A glutamate on a helix of the target, the 2Fe-2S ferredoxin-type domain-containing protein of Bergeyella porcorum, meets the starting antibody Fv with both its side chain and its backbone. Around it lie strands and loops that mix acidic and hydrophobic residues.

Target: MVEAVNIEFQFNGEVFHTVLPDNRNKILQSLSMQNFKVPFSCKSGICGSCECQLLEGDVELLENEYLTEREESQGKILACMSFALSQNIKIDFDKI

Starting design: VH: QVQLLQSGAELVRPGSSVKISCKASGYSLTYPRFHWVKQRPGQGLEWIGQIYLYDGDTHYNGNFRDKATLTADKSSSTAYMHLSSLTSEDSAVYFCARDLRVQPKFDYWGQGTLVTVSA VL: DIQMTQSPASLSVSVGETVTITCRASENINNVLIWYQQKQGKSPQLLVYAASILADGVPSRFSGSGSGTQYSLKINSLQSEDFGSYYCQHGWDYPYTFGAGTKLEIK

The two are predicted to dock like this:
């Protein structure tokens, strides 16, 4: 378990900063639980709407039926299917 | 903290084989990709191949396809590399390293295993 | 296979100078470019990933830049602990080849 996750994220041209207490929830869910306005999670596992660019840090994305291996290599993730694995995370929802 | 501990140095004869290991410990990550890298004395780094601990999937540098075989044991978080039909050209330090499949970078490396092939 | 052409092969420079090492890929690698430092007798250590992101604990005098096929590692105000070898690597397509390396020697 990773604790005190510092997240910086960009969405709709604005940059936000917060601290998650731990990494027990997926990143998008954690941001939504803190009342940030984030891309809506797809219904029935359609996760393209939560696609974002990882700019710093590490995540675990085990389940991925949307992104190609090349996109993952470029640092694309699905925030709705990702857990933080580092204490510092930077992501950009506008860079898809 | 993440550590990769490799098996000890090997002194072997031409035509034989060797199997070296790389054990990962001290991490919260479930399933890294293990990579193997060759470095001959005074030379650069050469990527041998990878194995994904999650499903055992492998990819090899074509130069090593008939030389190296990669396996892993998920339960012990240990990767193995078997080198066959050894020649003096195989004398090198062999490193293991890991990455996280997303946005690759080898952030942790083993200490290296010296393999010396001598008649 | 994607070839990584790294230059120069070696440099001899003084403490305090600025150094630039370049790496050219034979095809577009879309910023999936990594830099390592290796001190003599040691394992490589990660410096930069994704072309420009500094790994944790790497001094800010290091910076990476580039896109497409052309990438650079810059060291400002060189320190004595910076001597050693530097390698680029791509992570775009198999095999994940390295550049031939740059040996940085301190005058």
């Amino acid at each position: 378990m990773v604790e005190a996750v510092n997240i910086e994220f960009q969405f709709n041209g604005e940059v936000f900063h917060t601290v998650l207490p731990d990494n027990r929830n997926k990143i998008l869910q954690s941001l939504s639980m803190q009342n940030f306005k984030v891309p809506f999670s797809c219904k029935s596992g359609i996760c393209g709407s939560c696609e974002c660019q990882l700019l710093e840090g590490d995540v675990e994305l085990l389940e991925n039926e949307y992104l190609t291996e090349r996109e993952e290599s470029q640092g694309k993730i699905l925030a709705c299917m990702s857990f933080a694995l580092s204490q510092n995370i930077k992501i950009d929802f506008d860079k898809i | 903290q993440v550590q990769l501990l490799q098996s000890g140095a090997e002194l072997v004869r031409p035509g034989s084989s060797v199997k070296i290991s790389c054990k990962a410990s001290g991490y919260s990550l479930t399933y890294p990709r293990f990579h193997w890298v060759k470095q001959r004395p005074g030379q650069g780094l050469e990527w041998i191949g990878q194995i994904y601990l999650y499903d055992g999937d492998t990819h090899y540098n074509g130069n090593f396809r008939d030389k190296a075989t990669l396996t892993a044991d998920k339960s012990s978080s240990t990767a193995y590399m078997h080198l066959s039909s050894l020649t003096s050209e195989d004398s090198a330090v062999y490193f293991c390293a890991r990455d996280l499949r997303v946005q690759p970078k080898f952030d942790y490396w083993g200490q290296g295993t010296l393999v010396t092939v001598s008649a | 296979d994607i070839q990584m052409t790294q230059s120069p092969a070696s440099l001899s420079v003084s403490v305090g100078e600025t150094v630039t090492i370049t790496c050219r890929a034979s095809e577009n690698i879309n910023n999936v470019l990594i830099w390592y430092q290796q001190k003599q007798g040691k394992s490589p250590q990660l410096l930069v990933y994704a072309a420009s992101i500094l790994a944790d604990g790497v001094p800010s005098r290091f910076s990476g830049s580039g896109s497409g096929t052309q990438y650079s590692l810059k060291i400002n105000s060189l320190q004595s602990e910076d001597f050693g070898s530097y390698y680029c690597q791509h992570g775009w397509d198999y095999p994940y080849t390295f550049g031939a390396g740059t040996k940085l020697e301190i005058k």

All structures and outcomes here come from comparing computed models, and none is measured. Binder residues carry HC or LC for the heavy or light chain, bare residue names belong to the target, and numbering is sequential along each chain. Each step mutates the template, the best design so far, and only an improvement is carried forward.

Problem: HC K105Y replaces a lysine that forms a salt bridge with target D58. Does this tend to improve or spoil predicted binding?

Solution: It spoils it badly, and the antibody can no longer be placed with confidence. A neutral ring presumably cannot stand in for the charge that pairs with D58.

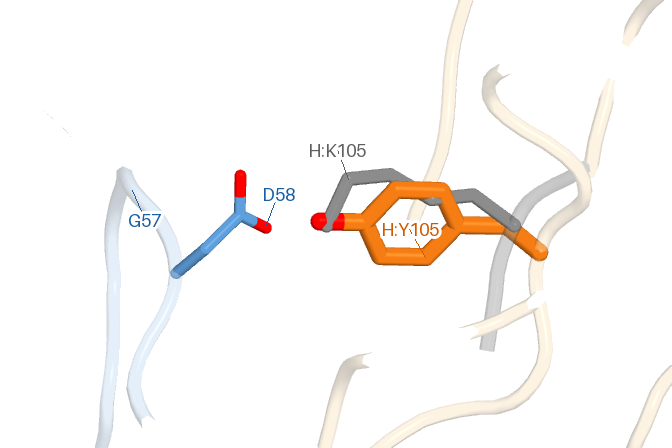
HC K105Y overlaid on the template's pose, with the old side chain gray, the new one orange, and target G57 and D58 blue. Here and below, any dashes link polar atoms that lie close in one sampled model; the text goes by what most predictions agree on, which may be fewer bonds.

Problem: LC V32S alters a valine resting against target S73 and Q74. Is it likely to strengthen binding?

Solution: No, it probably weakens it greatly. No reliable pose emerges, perhaps because the smaller, polar serine covers this end of the helix poorly.

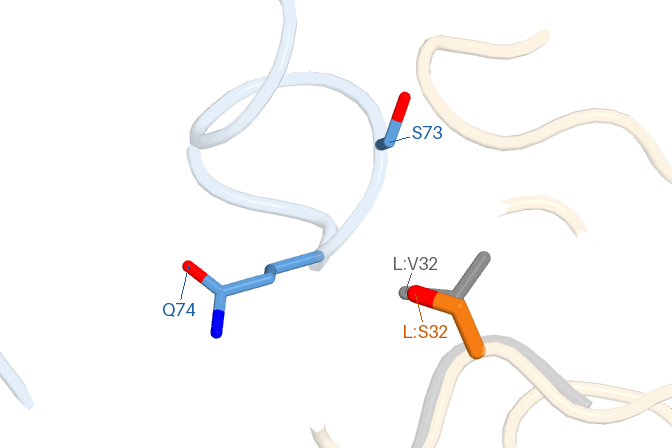
LC V32S overlaid on the template's pose, with target S73 and Q74.

Problem: HC R101 hydrogen-bonds to the backbone of target L61 and pairs with E72, the helix glutamate introduced above. LC Y94 hydrogen-bonds to E69. What's the likely effect of HC R101M/LC Y94W?

Solution: Likely a large loss in binding, with no dependable model of the complex. Methionine lacks the charge and tryptophan the hydroxyl, so either could be responsible.

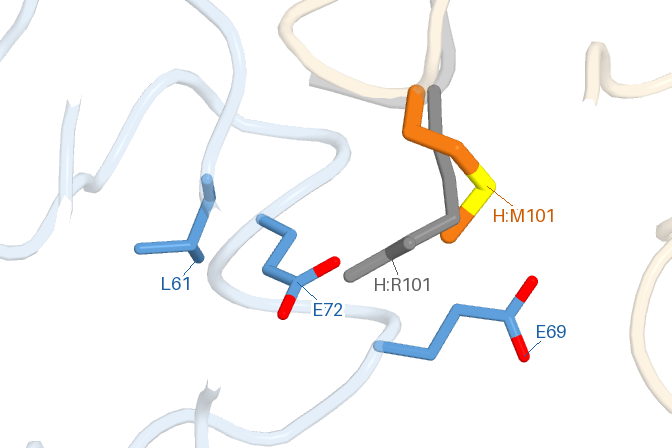
HC R101M with target L61, E69 and E72.

Problem: HC R101K changes only that arginine, the partner of target L61 and E72. What's it likely to do to binding?

Solution: Likely enhance it, and this variant becomes the template. Lysine keeps the salt bridge with E72 but gives up the bond to L61. The retained charge may explain why it is tolerated, though these contacts do not explain the gain.

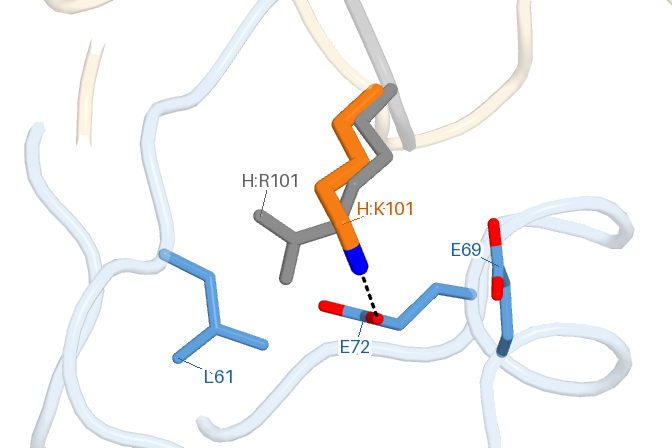
HC R101K with target L61, E69 and E72.

Problem: The framework residue LC Y49 grazes target G57, while LC Y96 brushes E69 and S73. Predict the outcome of LC Y49L/Y96F on complex formation.

Solution: It is predicted to be strongly disfavoured, leaving the antibody's position uncertain. Such faint contacts hardly account for the loss, and neither mutation can be singled out.

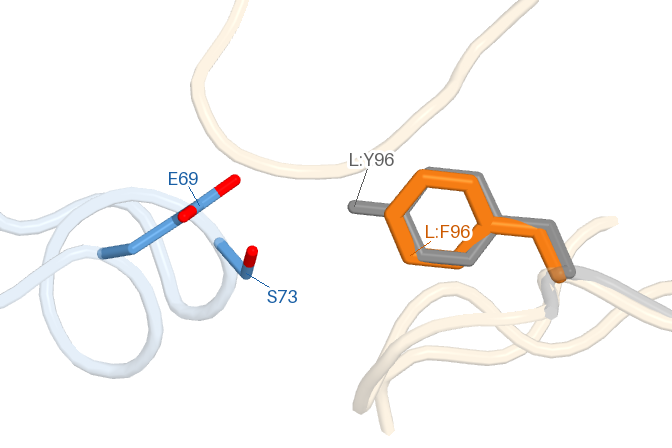
LC Y96F overlaid on the template's pose, with target E69 and S73.

Problem: LC Y94 lies against target E69 and hydrogen-bonds to it. How does LC Y94R alter recognition of the target?

Solution: Predicted recognition worsens sharply, and no convincing pose is found. Arginine beside a glutamate looks attractive, but the fit of tyrosine's ring and hydroxyl may matter more than charge.

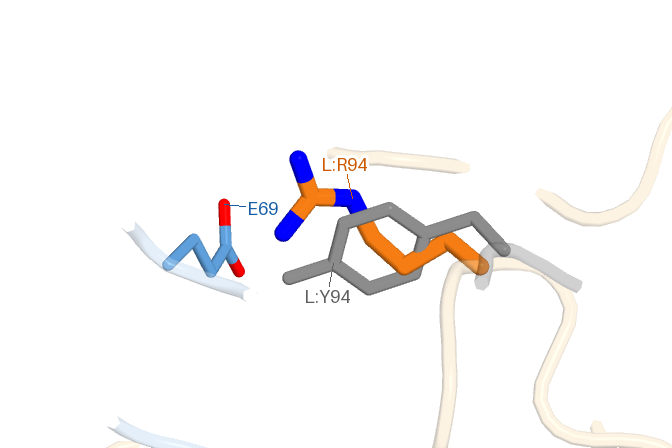
LC Y94R overlaid on the template's pose, with target E69.

Problem: HC Y27V shrinks a CDR-H1 residue that has no lasting contact with the target. Does it tend to improve or spoil modelled binding?

Solution: It spoils it severely. Valine makes no stable contact either, but the antibody shifts, losing the backbone hydrogen bond between HC Y31 and target E60 and the contact of HC Y54 with L62. The original ring may support the loop's shape.

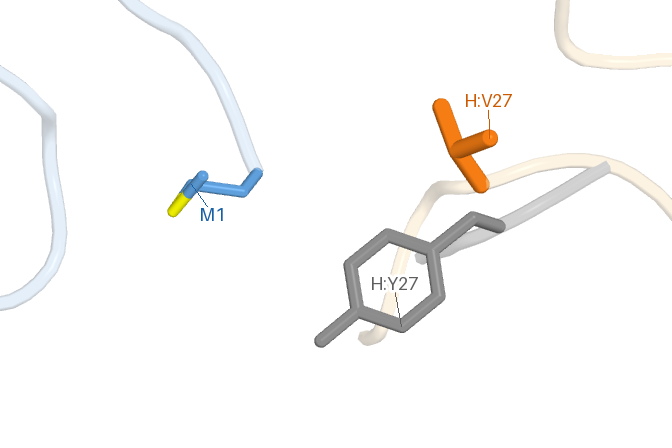
HC Y27V with target M1.

Problem: LC N30T replaces an asparagine that leans on target Q74. Is it likely to strengthen binding?

Solution: No, it probably weakens it a great deal, and the complex cannot be modelled reliably. Threonine branches close to the backbone, which might disturb CDR-L1 or its fit against Q74.

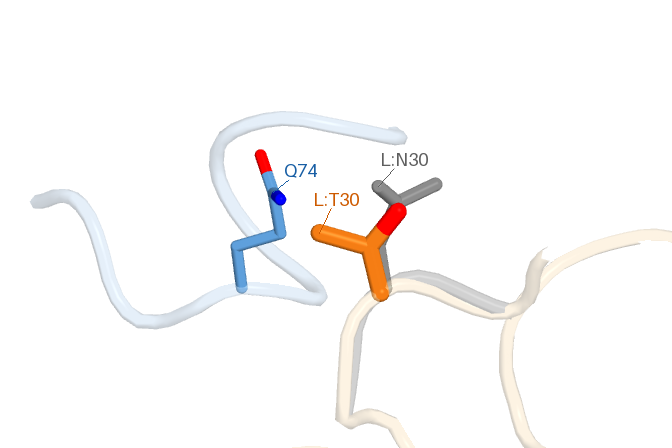
LC N30T overlaid on the template's pose, with target Q74.

Problem: LC D93 forms a salt bridge with target R70. What's the likely effect of LC D93S?

Solution: Likely a large loss in binding, with no trustworthy pose. R70 is a positive spot on a largely acidic site, and neutral serine is presumably a poor partner for it.

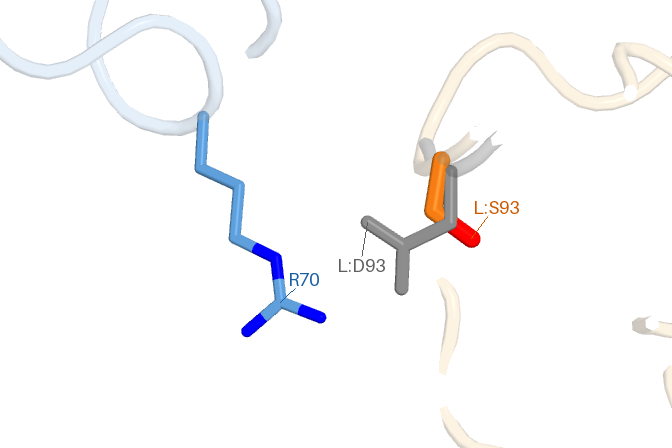
LC D93S overlaid on the template's pose, with target R70.

Problem: HC Q103 hydrogen-bonds to the backbone of target L54, touches G75 and shares a main-chain hydrogen bond with E72. LC Y96 skims E69 and S73. What's HC Q103R/LC Y96K likely to do to binding?

Solution: Likely enhance it, and both mutations join the template. HC R103 keeps the glutamine's contacts, adds a bond to the L55 backbone and lies along L54 and L55. LC K96 only brushes E69. HC K101 now rests on L61 and bonds to the backbones of L61 and L62, while HC Y31 lets go of E60 and L62, and HC Y54 of L62. Arginine's reach and extra hydrogen-bond donors plausibly suit this strand, but the step isolates neither mutation.

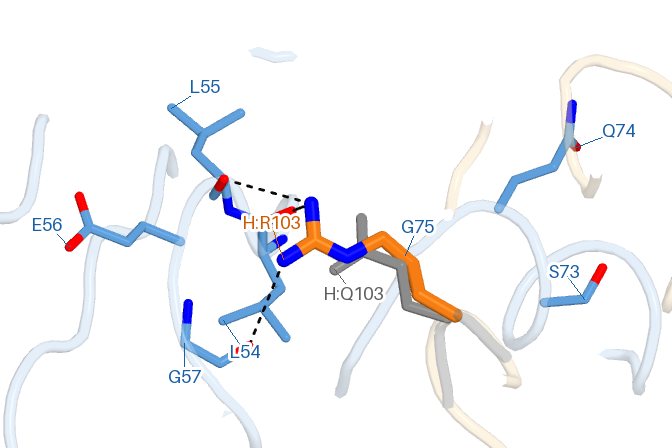
HC Q103R with target residues including L54, L55 and G75.

Problem: HC P32 has no consistent target contact, and LC N30 sits against Q74. Predict the outcome of HC P32L/LC N30K on complex formation.

Solution: It is predicted to be heavily disfavoured, with no clear placement of the antibody. Losing proline's rigidity could reshape CDR-H1, although this step cannot separate the two mutations.

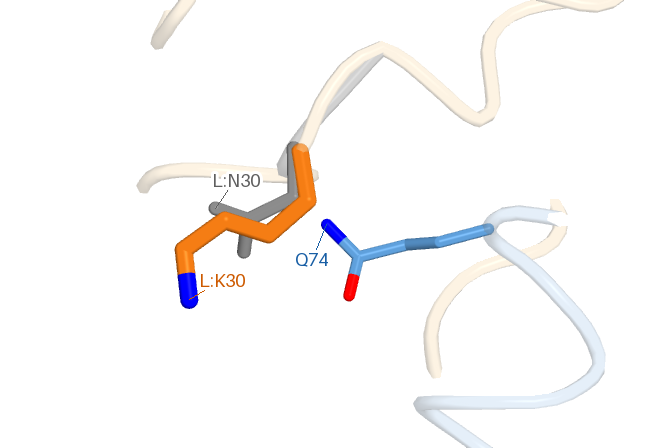
LC N30K overlaid on the template's pose, with target Q74.

Problem: LC G91 just reaches target S73. How does LC G91S alter recognition?

Solution: Predicted recognition is about unchanged, so the template stays. Serine finds no regular partner on the target, suggesting room for a small side chain but little use for it.

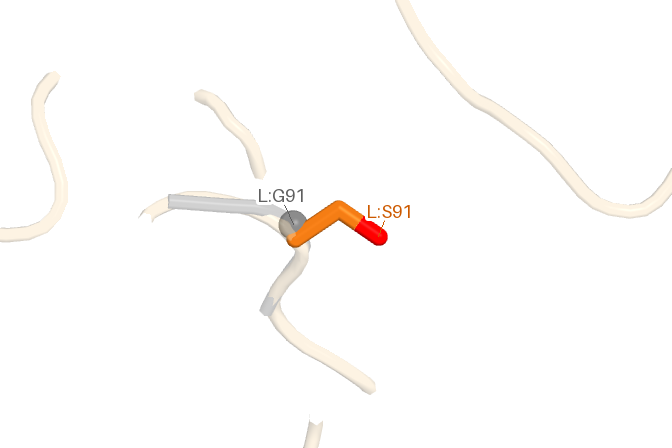
LC G91S, with no target residue near enough to draw.

Problem: HC K101 bonds to the backbones of target L61 and L62 and forms salt bridges with E63 and E72, while LC N30 touches Q74. Does HC K101G/LC N30Y tend to improve or spoil predicted binding?

Solution: It spoils it badly, and no credible pose remains. Glycine removes everything the lysine side chain supplies, a plausible cause, though the bulky tyrosine may contribute.

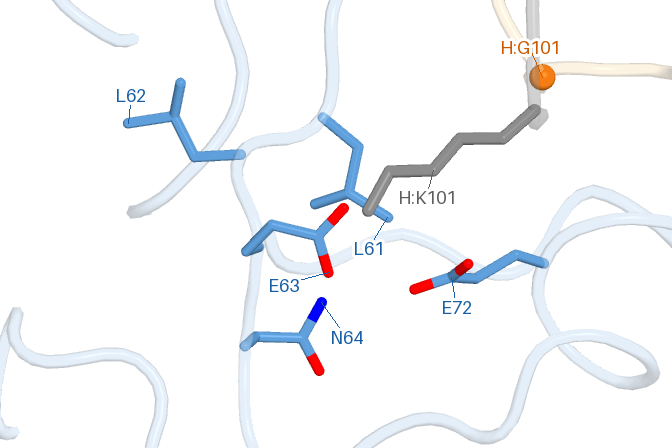
HC K101G overlaid on the template's pose, with target L61, L62, E63, N64 and E72.

Problem: HC D57K/LC N30K reverses a charge with no persistent target contact and replaces the asparagine against Q74. Is it likely to strengthen binding?

Solution: No, it is probably neutral, and neither mutation is kept. HC K57 finds no stable partner, and LC K30 still meets Q74. HC T30 gains contact with L85 and HC Y31 regains E60 and L62, but HC K101 loses its L61 packing, L62 bond and E63 salt bridge. These changes may cancel. Tolerance of LC N30K here points to HC P32L as the likelier cause of that earlier loss.

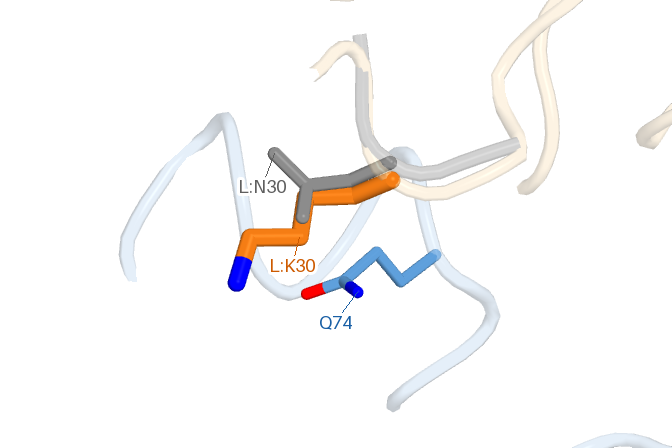
LC N30K with target Q74.

Problem: HC R33 makes a salt bridge with target E69. What's the likely effect of HC R33Y?

Solution: Likely a large loss in binding. Tyrosine keeps no hold on the target and the antibody moves, costing HC K101 its L61 packing, L62 bond and E63 salt bridge. The charge pair with E69 may help orient the whole Fv.

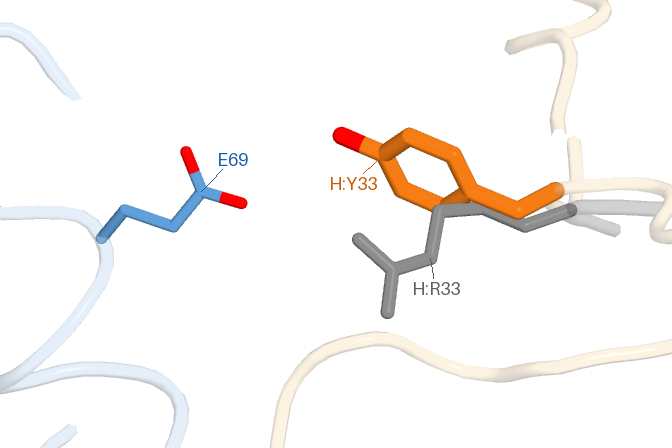
HC R33Y with target E69.

Problem: LC I53, in CDR-L2, makes no sustained contact with the target. What's LC I53N likely to do to binding?

Solution: Likely diminish it. Asparagine does not engage the target either, yet HC K101 loses its packing against L61 and its bonds to the L61 and L62 backbones. The effect seems indirect, and local contacts do not explain it.

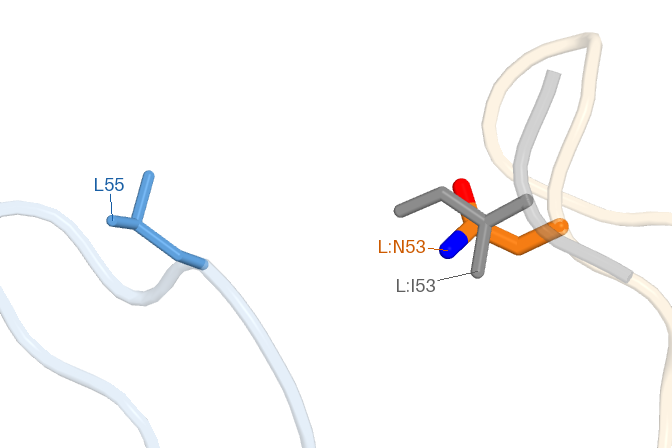
LC I53N with target L55.

Problem: HC K101Y replaces the lysine linking target L61, L62, E63 and E72. Predict its outcome on complex formation.

Solution: It is predicted to be strongly disfavoured. Tyrosine only grazes E60, L61, E72 and S73, and HC V102 loses L61, although LC K96 gains a salt bridge with E69. This cluster of carboxylates and backbone carbonyls appears to need a flexible, positive side chain.

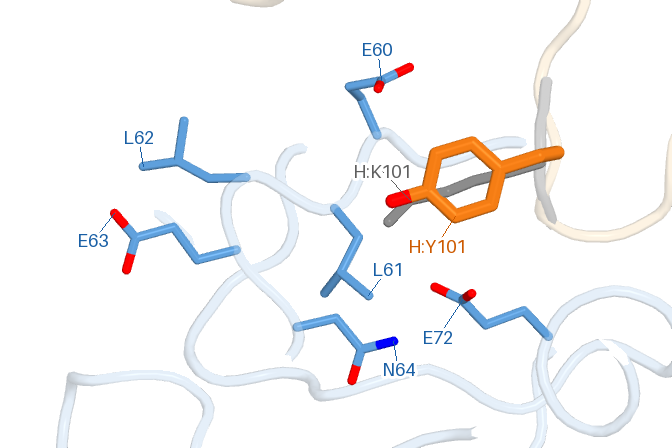
HC K101Y with target E60, L61, L62, E63, N64 and E72.

The best design carries HC R101K/HC Q103R/LC Y96K. It is predicted to be far better than the start, with moderate confidence in its interface.

Final design: VH: QVQLLQSGAELVRPGSSVKISCKASGYSLTYPRFHWVKQRPGQGLEWIGQIYLYDGDTHYNGNFRDKATLTADKSSSTAYMHLSSLTSEDSAVYFCARDLKVRPKFDYWGQGTLVTVSA VL: DIQMTQSPASLSVSVGETVTITCRASENINNVLIWYQQKQGKSPQLLVYAASILADGVPSRFSGSGSGTQYSLKINSLQSEDFGSYYCQHGWDYPKTFGAGTKLEIK

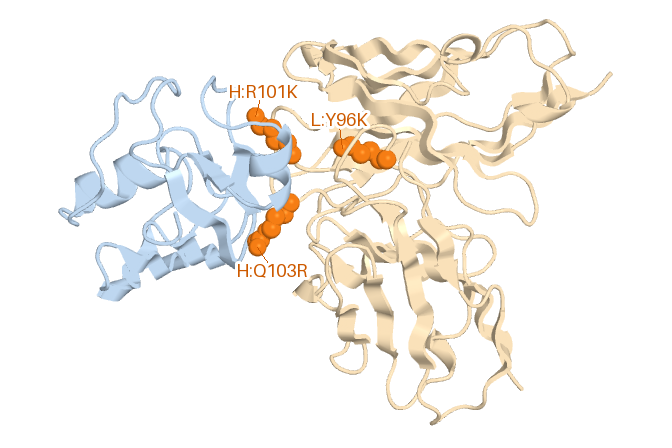
The final complex, with the target pale blue, the binder pale orange and side chains that differ from the start as orange spheres.

For this target, the predictions favour a positively charged CDR-H3: lysine at HC 101 for E63, E72 and the nearby backbone, and lysine at HC 105 for D58. Arginine at HC 103, tested only together with LC K96, reaches L54 and L55. Among these charges, HC V102 covers the hydrophobic V59, L61 and I77, and HC L100 meets L85, though neither binder position is varied here.

Along the target helix, the models prefer HC R33 and LC Y94 at E69, the acidic LC D93 opposite R70, and the compact, nonpolar LC V32 against S73. Beside Q74, LC 30 suits asparagine and appears to accept lysine, but not threonine.

They argue against trading salt bridges for neutral side chains, and against assuming that any added positive charge helps on an acidic surface. They also favour keeping HC Y27 and LC I53, which seem to matter without holding the target directly.